Fitting a nanobody to a PknH-like domain

A phenylalanine sits on a loop of our target, beside strands that mix aromatic and charged side chains. The target is a PknH-like extracellular domain-containing protein from Micromonospora, possibly just one domain of it, and the binder is a nanobody. Every structure and every effect on binding here comes from computation, not from experiment.

Here is the target: MRTKTGHEANLRVEASTPATAEEAASLYRGTRQATGMASAGPVAGVGEEAEAFTKQSTPGFKYAEYMVHSRTGNLVVKVWLAVGGDSFTPTETLAARAVAILSATRSAVPVA

And here is the starting nanobody: QVQLQESGGGLVQSGGSLRLSCAASRNIRSFLHMGWYRQAPGNQRELVASINIGGRTKYVDSVKGRFTISRDIAENTVYLQMNSLNPEDTAVYYCKGTEPRRFGLEDYWGKGTQVTVSS

In silico complex, binder last:
Amino acid sequence: MRTKTGHEANLRVEASTPATAEEAASLYRGTRQATGMASAGPVAGVGEEAEAFTKQSTPGFKYAEYMVHSRTGNLVVKVWLAVGGDSFTPTETLAARAVAILSATRSAVPVA
Amino acid sequence: QVQLQESGGGLVQSGGSLRLSCAASRNIRSFLHMGWYRQAPGNQRELVASINIGGRTKYVDSVKGRFTISRDIAENTVYLQMNSLNPEDTAVYYCKGTEPRRFGLEDYWGKGTQVTVSS
Repeated sequence: MRTKTGHEANLRVEASTPATAEEAASLYRGTRQATGMASAGPVAGVGEEAEAFTKQSTPGFKYAEYMVHSRTGNLVVKVWLAVGGDSFTPTETLAARAVAILSATRSAVPVA
Repeated sequence: QVQLQESGGGLVQSGGSLRLSCAASRNIRSFLHMGWYRQAPGNQRELVASINIGGRTKYVDSVKGRFTISRDIAENTVYLQMNSLNPEDTAVYYCKGTEPRRFGLEDYWGKGTQVTVSS
């Protein structure tokens, strides 16, 4: 969490509203199929379906990645967070941040 | 499609110096970290030095004080200055870059440059 002393964080957020729920489901499945990260299981409370993925990278700087995505109707939201430093940031810490961002993003998207 | 190309290897006498260069086909500020690895015959590839996007550096103990990793963002190039070389530094040296691609990290490797230190 200390960023002043050499931890580096990268965040990507994407919200998509394809024309149909079927297209959104396809987009959701495509993310699962394409990620290359290990499943961390379903995530409750952030959509009709949501799941998370993790990955850790070494040697050199230790990068911990967490990605969560959700679909509700035709809304798909994806959040990816990577933090690097001398040690791996705990998955629980990344999850809390990523899920909070996902929830905020869902709330901010205008619904048709 | 990221390409990393090493140069600067060669034959050098023990106690000598070399500077390796790694030219990237993409802006090196897109990499979360870049680094130099080496592999001697019969050994696993090992980290030598790494530099992250913020410019912080890390070194394996055997090269501390002798090797310096640096970068030139304008030239899209990462360097390894190698001083006080000894025969145990003989290896193929590889450049690696790690960058975010969509929603994940991708590693890219150069093809390597040979460094040979004669006694």

Numbering runs sequentially along each chain, not by an antibody scheme. That phenylalanine is the target's Phe61, and the nanobody surrounds it with CDR2 and part of CDR1, while CDR3 lies over the strands near target Trp80. Each variant is built on and compared with the best design so far, which we call the baseline. Mutations are always in the nanobody.

We begin with lysine in place of Ser50, a CDR2 residue resting against target Phe61. The variant is predicted to bind worse. The model cannot place it reliably, so we can only suspect that a long, charged side chain fits poorly beside the ring.

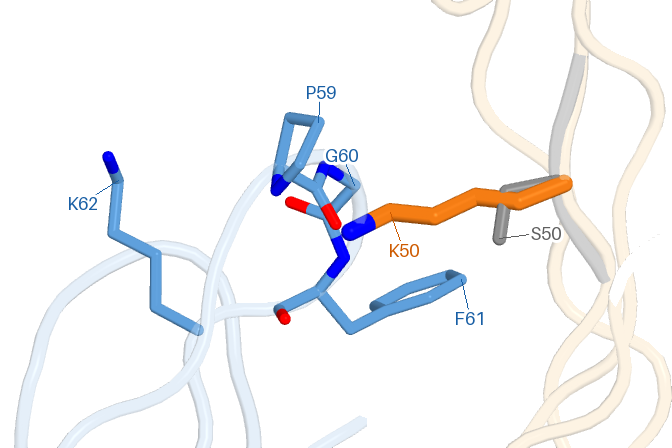
Lysine (orange) in place of Ser50 (gray), with the variant laid onto the earlier pose near target Pro59, Gly60, Phe61 and Lys62 (blue). These views use one predicted model apiece and draw its polar contacts as dashes; the text follows the consensus of the predictions, so the two can differ.

Now take tryptophan in place of Leu32 in CDR1, together with valine in place of Asn52 in CDR2. The leucine touches target Asn10 and Tyr63, and the asparagine touches Phe61. This pair ranks far lower. No trustworthy pose emerges, and this variant alone cannot tell us which mutation is responsible.

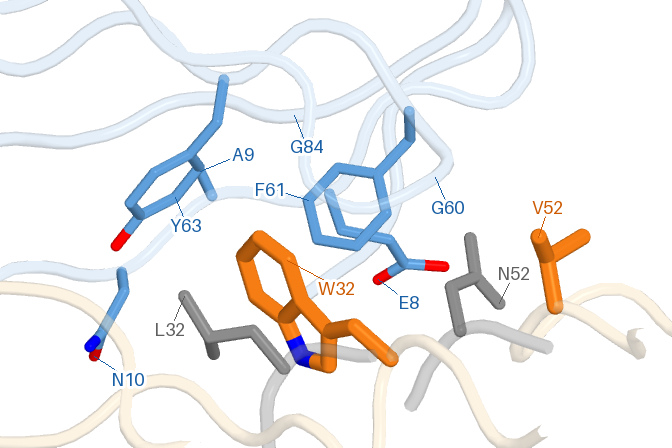
Tryptophan in place of Leu32 and valine in place of Asn52, near target Glu8, Asn10, Phe61 and Tyr63.

Next come valine in place of Ser50, beside target Phe61, and tyrosine in place of Leu105. That CDR3 leucine lies against target Tyr63, Glu65 and Trp80, with a backbone hydrogen bond to Glu65. The predicted effect is negative. Valine still meets Phe61, while tyrosine keeps Glu65 and Trp80 and hydrogen-bonds to target Lys55, but loses Tyr63 and the backbone bond. The larger ring may sit less neatly than leucine, though either mutation could be at fault.

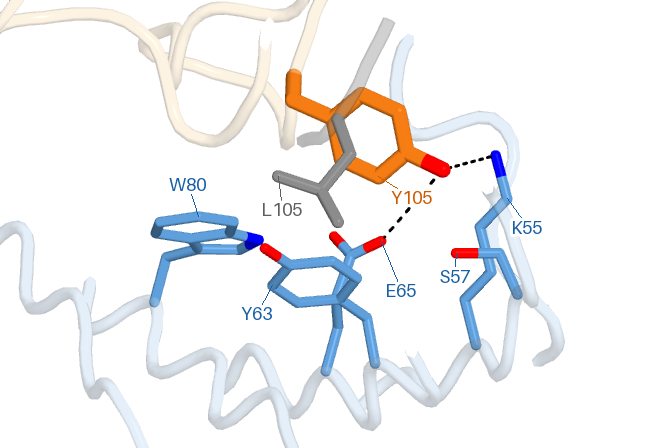
Tyrosine in place of Leu105, with target Lys55, Tyr63, Glu65 and Trp80.

What about leucine in place of Arg56? This CDR2 arginine touches target Gly6 and Phe61 and forms a salt bridge with Asp86. The ranking hardly moves, so the baseline stays. Leucine gives up the salt bridge but keeps Phe61 and reaches target Lys4 and Thr5. Perhaps that packing compensates, or the nanobody's Lys58, which also pairs with Asp86, supplies enough charge.

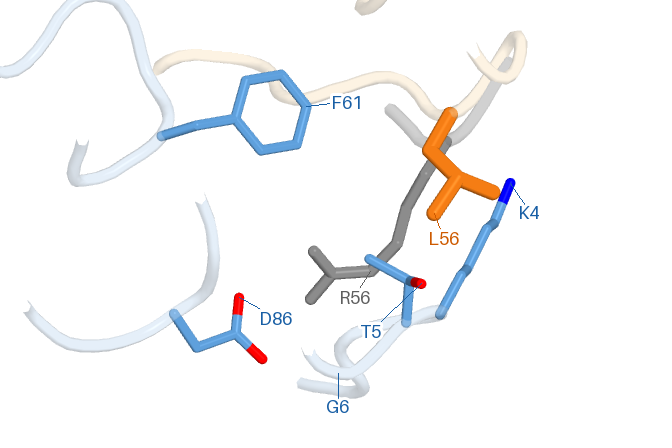
Leucine in place of Arg56, with target Lys4, Thr5, Phe61 and Asp86.

In CDR3, consider leucine in place of Glu99, which makes no lasting contact with the target. This variant is predicted to bind better and becomes the baseline. Leucine makes no lasting contact either, although nearby Arg102 gains a backbone hydrogen bond to target Arg12. The benefit is presumably indirect, through the loop's shape or the removal of a negative charge.

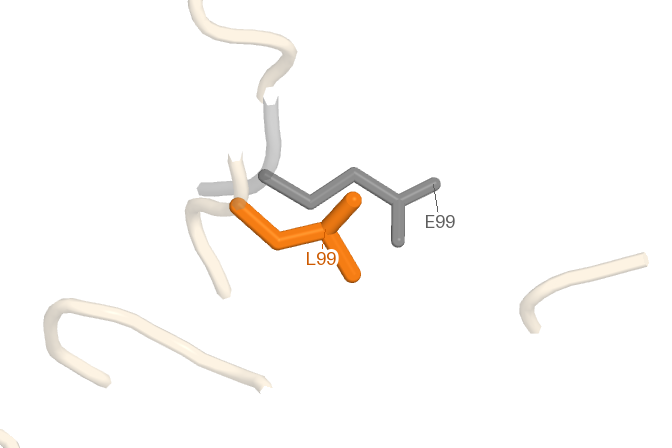
Leucine in place of Glu99, with no target residue close enough to draw.

Back in CDR1, we have valine in place of Leu32, the neighbour of target Asn10 and Tyr63. Predicted binding is about the same, and leucine stays. Valine loses Asn10 but holds Tyr63 and adds a backbone hydrogen bond to it, which looks like an even trade.

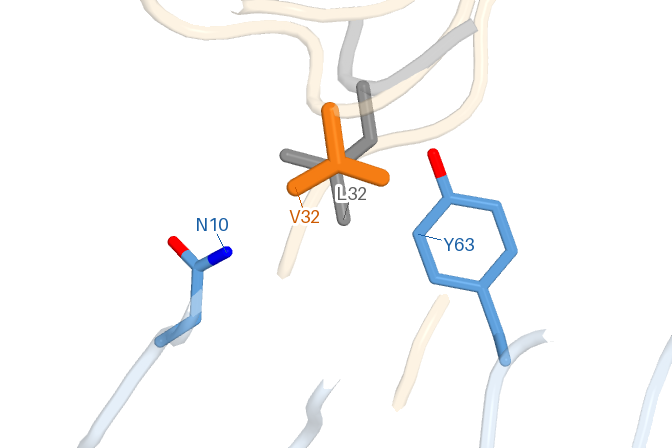
Valine in place of Leu32, with target Asn10 and Tyr63.

Here is valine in place of Asn52 on its own, at a position that leans on target Phe61. It is predicted to impair binding severely, and the model finds no dependable pose. So this mutation could account for the earlier pair's decline without any help from tryptophan. Valine branches close to the backbone and lacks asparagine's polar amide, and either difference might matter.

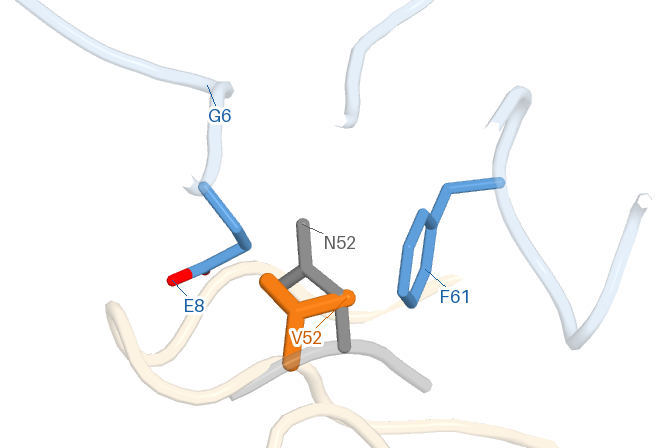
Valine in place of Asn52, with target Gly6, Glu8 and Phe61.

The next variant has tyrosine in place of Gly54 in CDR2 and glycine in place of Phe103 in CDR3. Gly54 has no regular partner, whereas Phe103 spreads across target Arg12, Glu14, Lys78 and Trp80. The variant ranks lower. The nanobody shifts, the tyrosine meets target Glu8, and the new glycine only grazes the target from Ala34 to Met37. Losing a ring that covers tryptophan and the stems of charged side chains is the likelier cause, but the mutations are not separated.

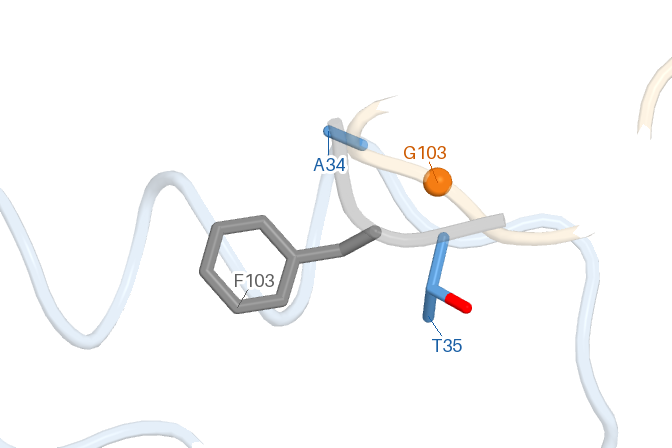
Glycine in place of Phe103, with the old binder laid onto the new pose near target Ala34 and Thr35.

Next door, we have glycine in place of Arg102, the residue with the backbone hydrogen bond to target Arg12. The predicted effect is positive, and Gly102 joins Leu99 in the baseline. Glycine merely brushes Arg12, so new contacts do not explain the gain. In the starting design this arginine lies near target Lys78, and removing a positive charge from that neighbourhood may relieve repulsion.

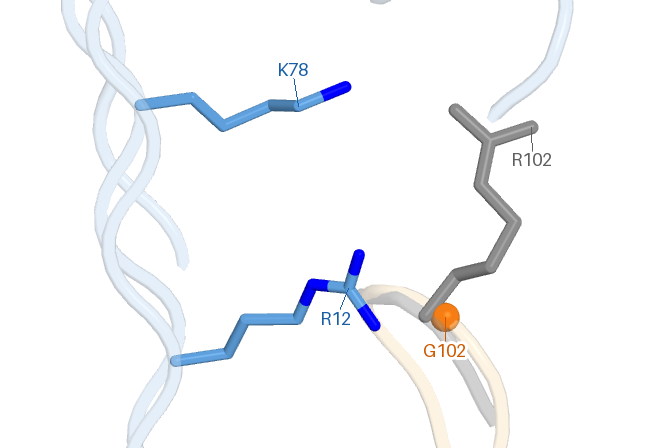
Glycine in place of Arg102, with target Arg12 and Lys78.

Now consider tryptophan in place of His33, a CDR1 residue against target Phe61 and Tyr63. This one is predicted to bind worse. Tryptophan keeps both partners and adds target Gly60, but the nanobody's Arg56 loses touch with Phe61. The bigger ring may crowd the side chains gathered there.

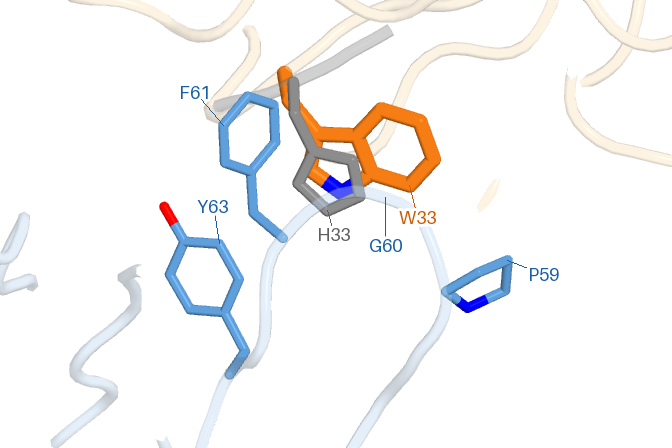
Tryptophan in place of His33, with target Pro59, Gly60, Phe61 and Tyr63.

In CDR2, glycine in place of Ile53 removes a side chain that rests on target Glu8. The predicted effect is neutral, and the baseline is unchanged. Glycine makes only a glancing contact with target Lys4, which suggests that a hydrophobic group against that glutamate contributes little.

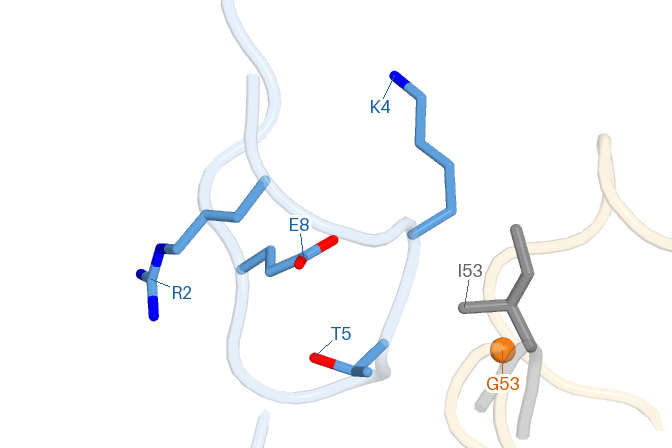
Glycine in place of Ile53, with target Arg2, Lys4, Thr5 and Glu8.

Then comes histidine in place of Leu105, among target Tyr63, Glu65 and Trp80. The variant ranks far lower, and its pose is too uncertain to read contacts from. A plausible reading is that these aromatic neighbours prefer an aliphatic side chain to a polar ring, which would also fit the tyrosine variant.

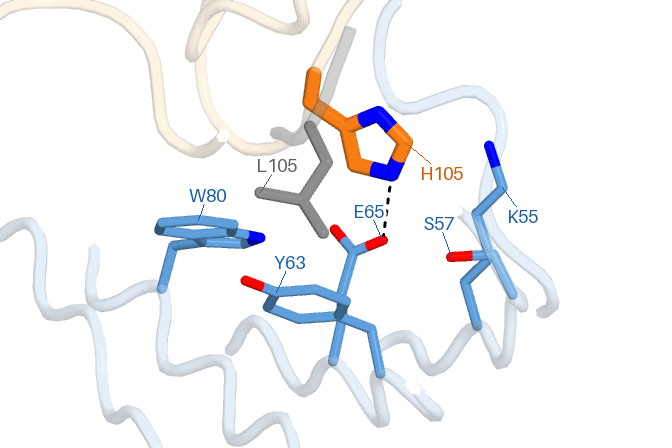
Histidine in place of Leu105, with target Tyr63, Glu65 and Trp80.

Valine in place of Leu32 returns, now on the baseline carrying Gly102, where leucine still touches target Asn10 and Tyr63. It ranks about level and is not kept. Valine meets target Glu8 and Tyr63, again with the backbone hydrogen bond to Tyr63, so the Asn10 contact seems replaceable.

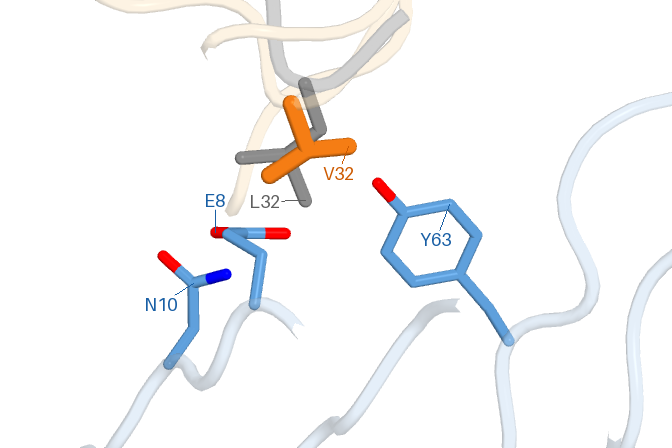
Valine in place of Leu32, with target Glu8, Asn10 and Tyr63.

What happens with valine in place of Leu32 and glycine in place of Ile53 together? The leucine contacts target Asn10 and Tyr63, and the isoleucine Glu8. Predicted binding is essentially unchanged, and neither is carried forward. Valine packs and hydrogen-bonds with Tyr63, glycine has no steady partner, and the nanobody's His33 gains a hydrogen bond to the backbone of target Pro59. Both positions apparently tolerate trimming at once.

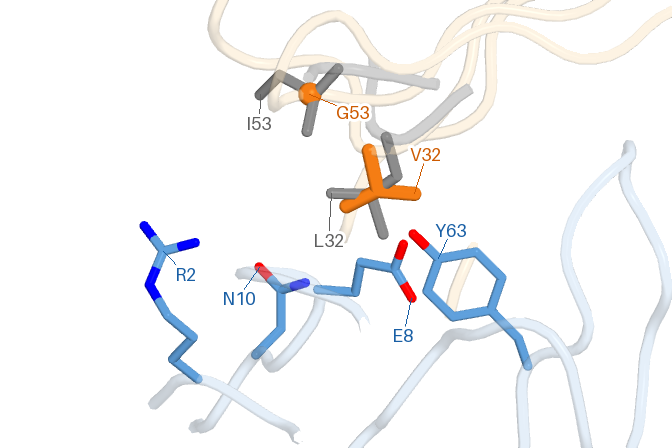
Valine in place of Leu32 and glycine in place of Ile53, with target Glu8, Asn10 and Tyr63.

We also see valine in place of Asn52 on this baseline, where the asparagine still adjoins target Phe61. The predicted effect is strongly negative, once more without a reliable pose. The change in CDR3 does not seem to make this position more forgiving.

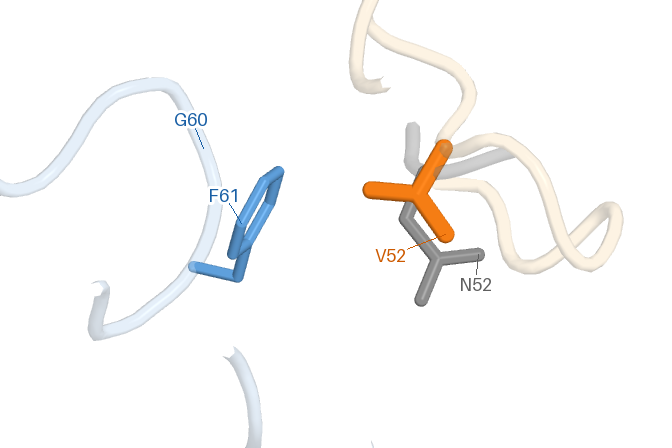
Valine in place of Asn52, with target Gly60 and Phe61.

Asparagine in place of Pro100 alters a CDR3 residue lying on target Trp80. The variant is predicted to bind worse. Asparagine touches Trp80 too, so the contacts leave this unexplained. Proline may stiffen the loop or offer the ring a better nonpolar surface.

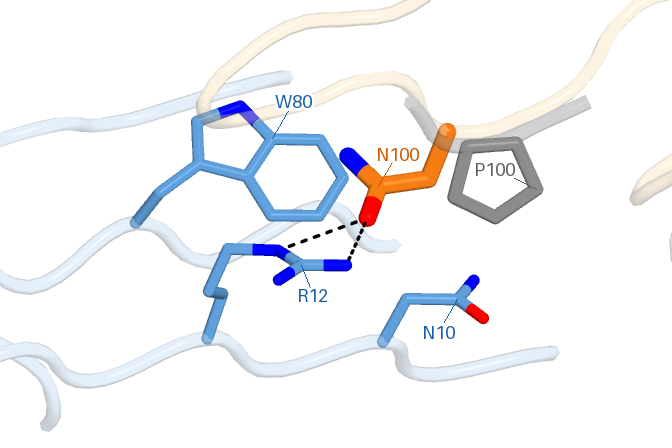
Asparagine in place of Pro100, with target Asn10, Arg12 and Trp80.

Now take leucine in place of Asn52, a side chain of similar size beside target Phe61. It ranks far lower. Yet leucine keeps Phe61 and reaches target Glu8 and Tyr63, while the nanobody's Ser50 loses Phe61 and its framework Tyr37 loses target Pro59. Since leucine and valine both fare badly, branching near the backbone cannot be the whole story. The polar amide itself probably matters, perhaps by supporting the shape of CDR2.

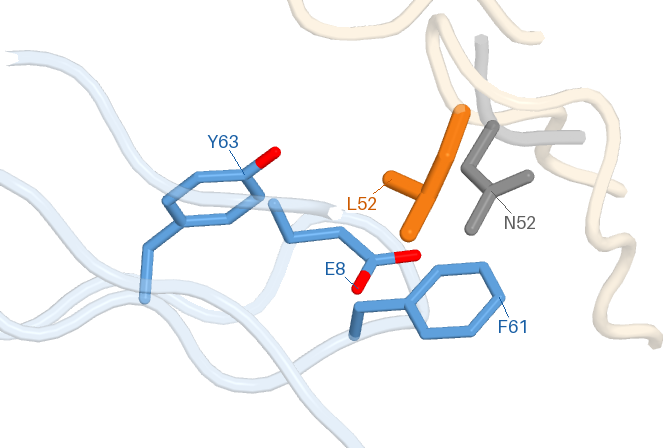
Leucine in place of Asn52, with target Glu8, Phe61 and Tyr63.

Consider valine in place of His33 along with glycine in place of Ile53. The histidine touches target Phe61 and Tyr63, and the isoleucine Glu8. The pair is predicted to improve binding and becomes the baseline. Valine keeps both aromatic partners and adds target Pro59, while glycine just skims Glu8. The nanobody's Ser50 now hydrogen-bonds to the backbone of target Gly60, and its Thr98 takes over from Tyr37 against Pro59. A smaller residue at 33 may let the target loop settle closer. Glycine alone is neutral, which points toward valine, but valine is never tested alone and may need its partner.

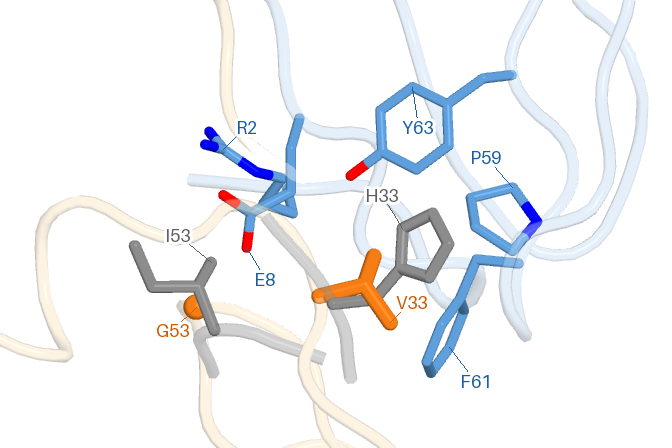
Valine in place of His33 and glycine in place of Ile53, with target Glu8, Pro59, Phe61 and Tyr63.

That is the best design overall. It carries Val33, Gly53, Leu99 and Gly102, ranks far higher than the start, and has a confidently predicted interface.

Its sequence is: QVQLQESGGGLVQSGGSLRLSCAASRNIRSFLVMGWYRQAPGNQRELVASINGGGRTKYVDSVKGRFTISRDIAENTVYLQMNSLNPEDTAVYYCKGTLPRGFGLEDYWGKGTQVTVSS

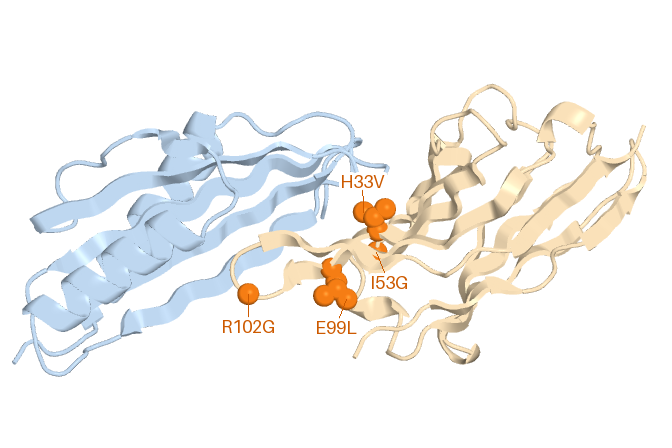
The whole final complex, with the target pale blue, the nanobody pale orange and the side chains that differ from the start as orange spheres.

So what does this target want? Around its Phe61 loop, the predictions favor compact nanobody side chains: valine at 33, alongside glycine at 53, serine at 50 and especially asparagine at 52. The nanobody's Arg56 and Lys58 flank the ring and pair with target Asp86, although leucine serves about as well at 56, as valine does for Leu32. Over target Trp80, they favor a nonpolar CDR3 surface of Pro100, Leu105 and probably Phe103, with uncharged leucine at 99 and glycine at 102.

They argue against lysine at 50, tryptophan at 33 and asparagine at 100, and most strongly against an aliphatic side chain at 52 or histidine at 105. Touching more of this target does not by itself improve predicted binding, and the size and polarity of each side chain appear to matter more.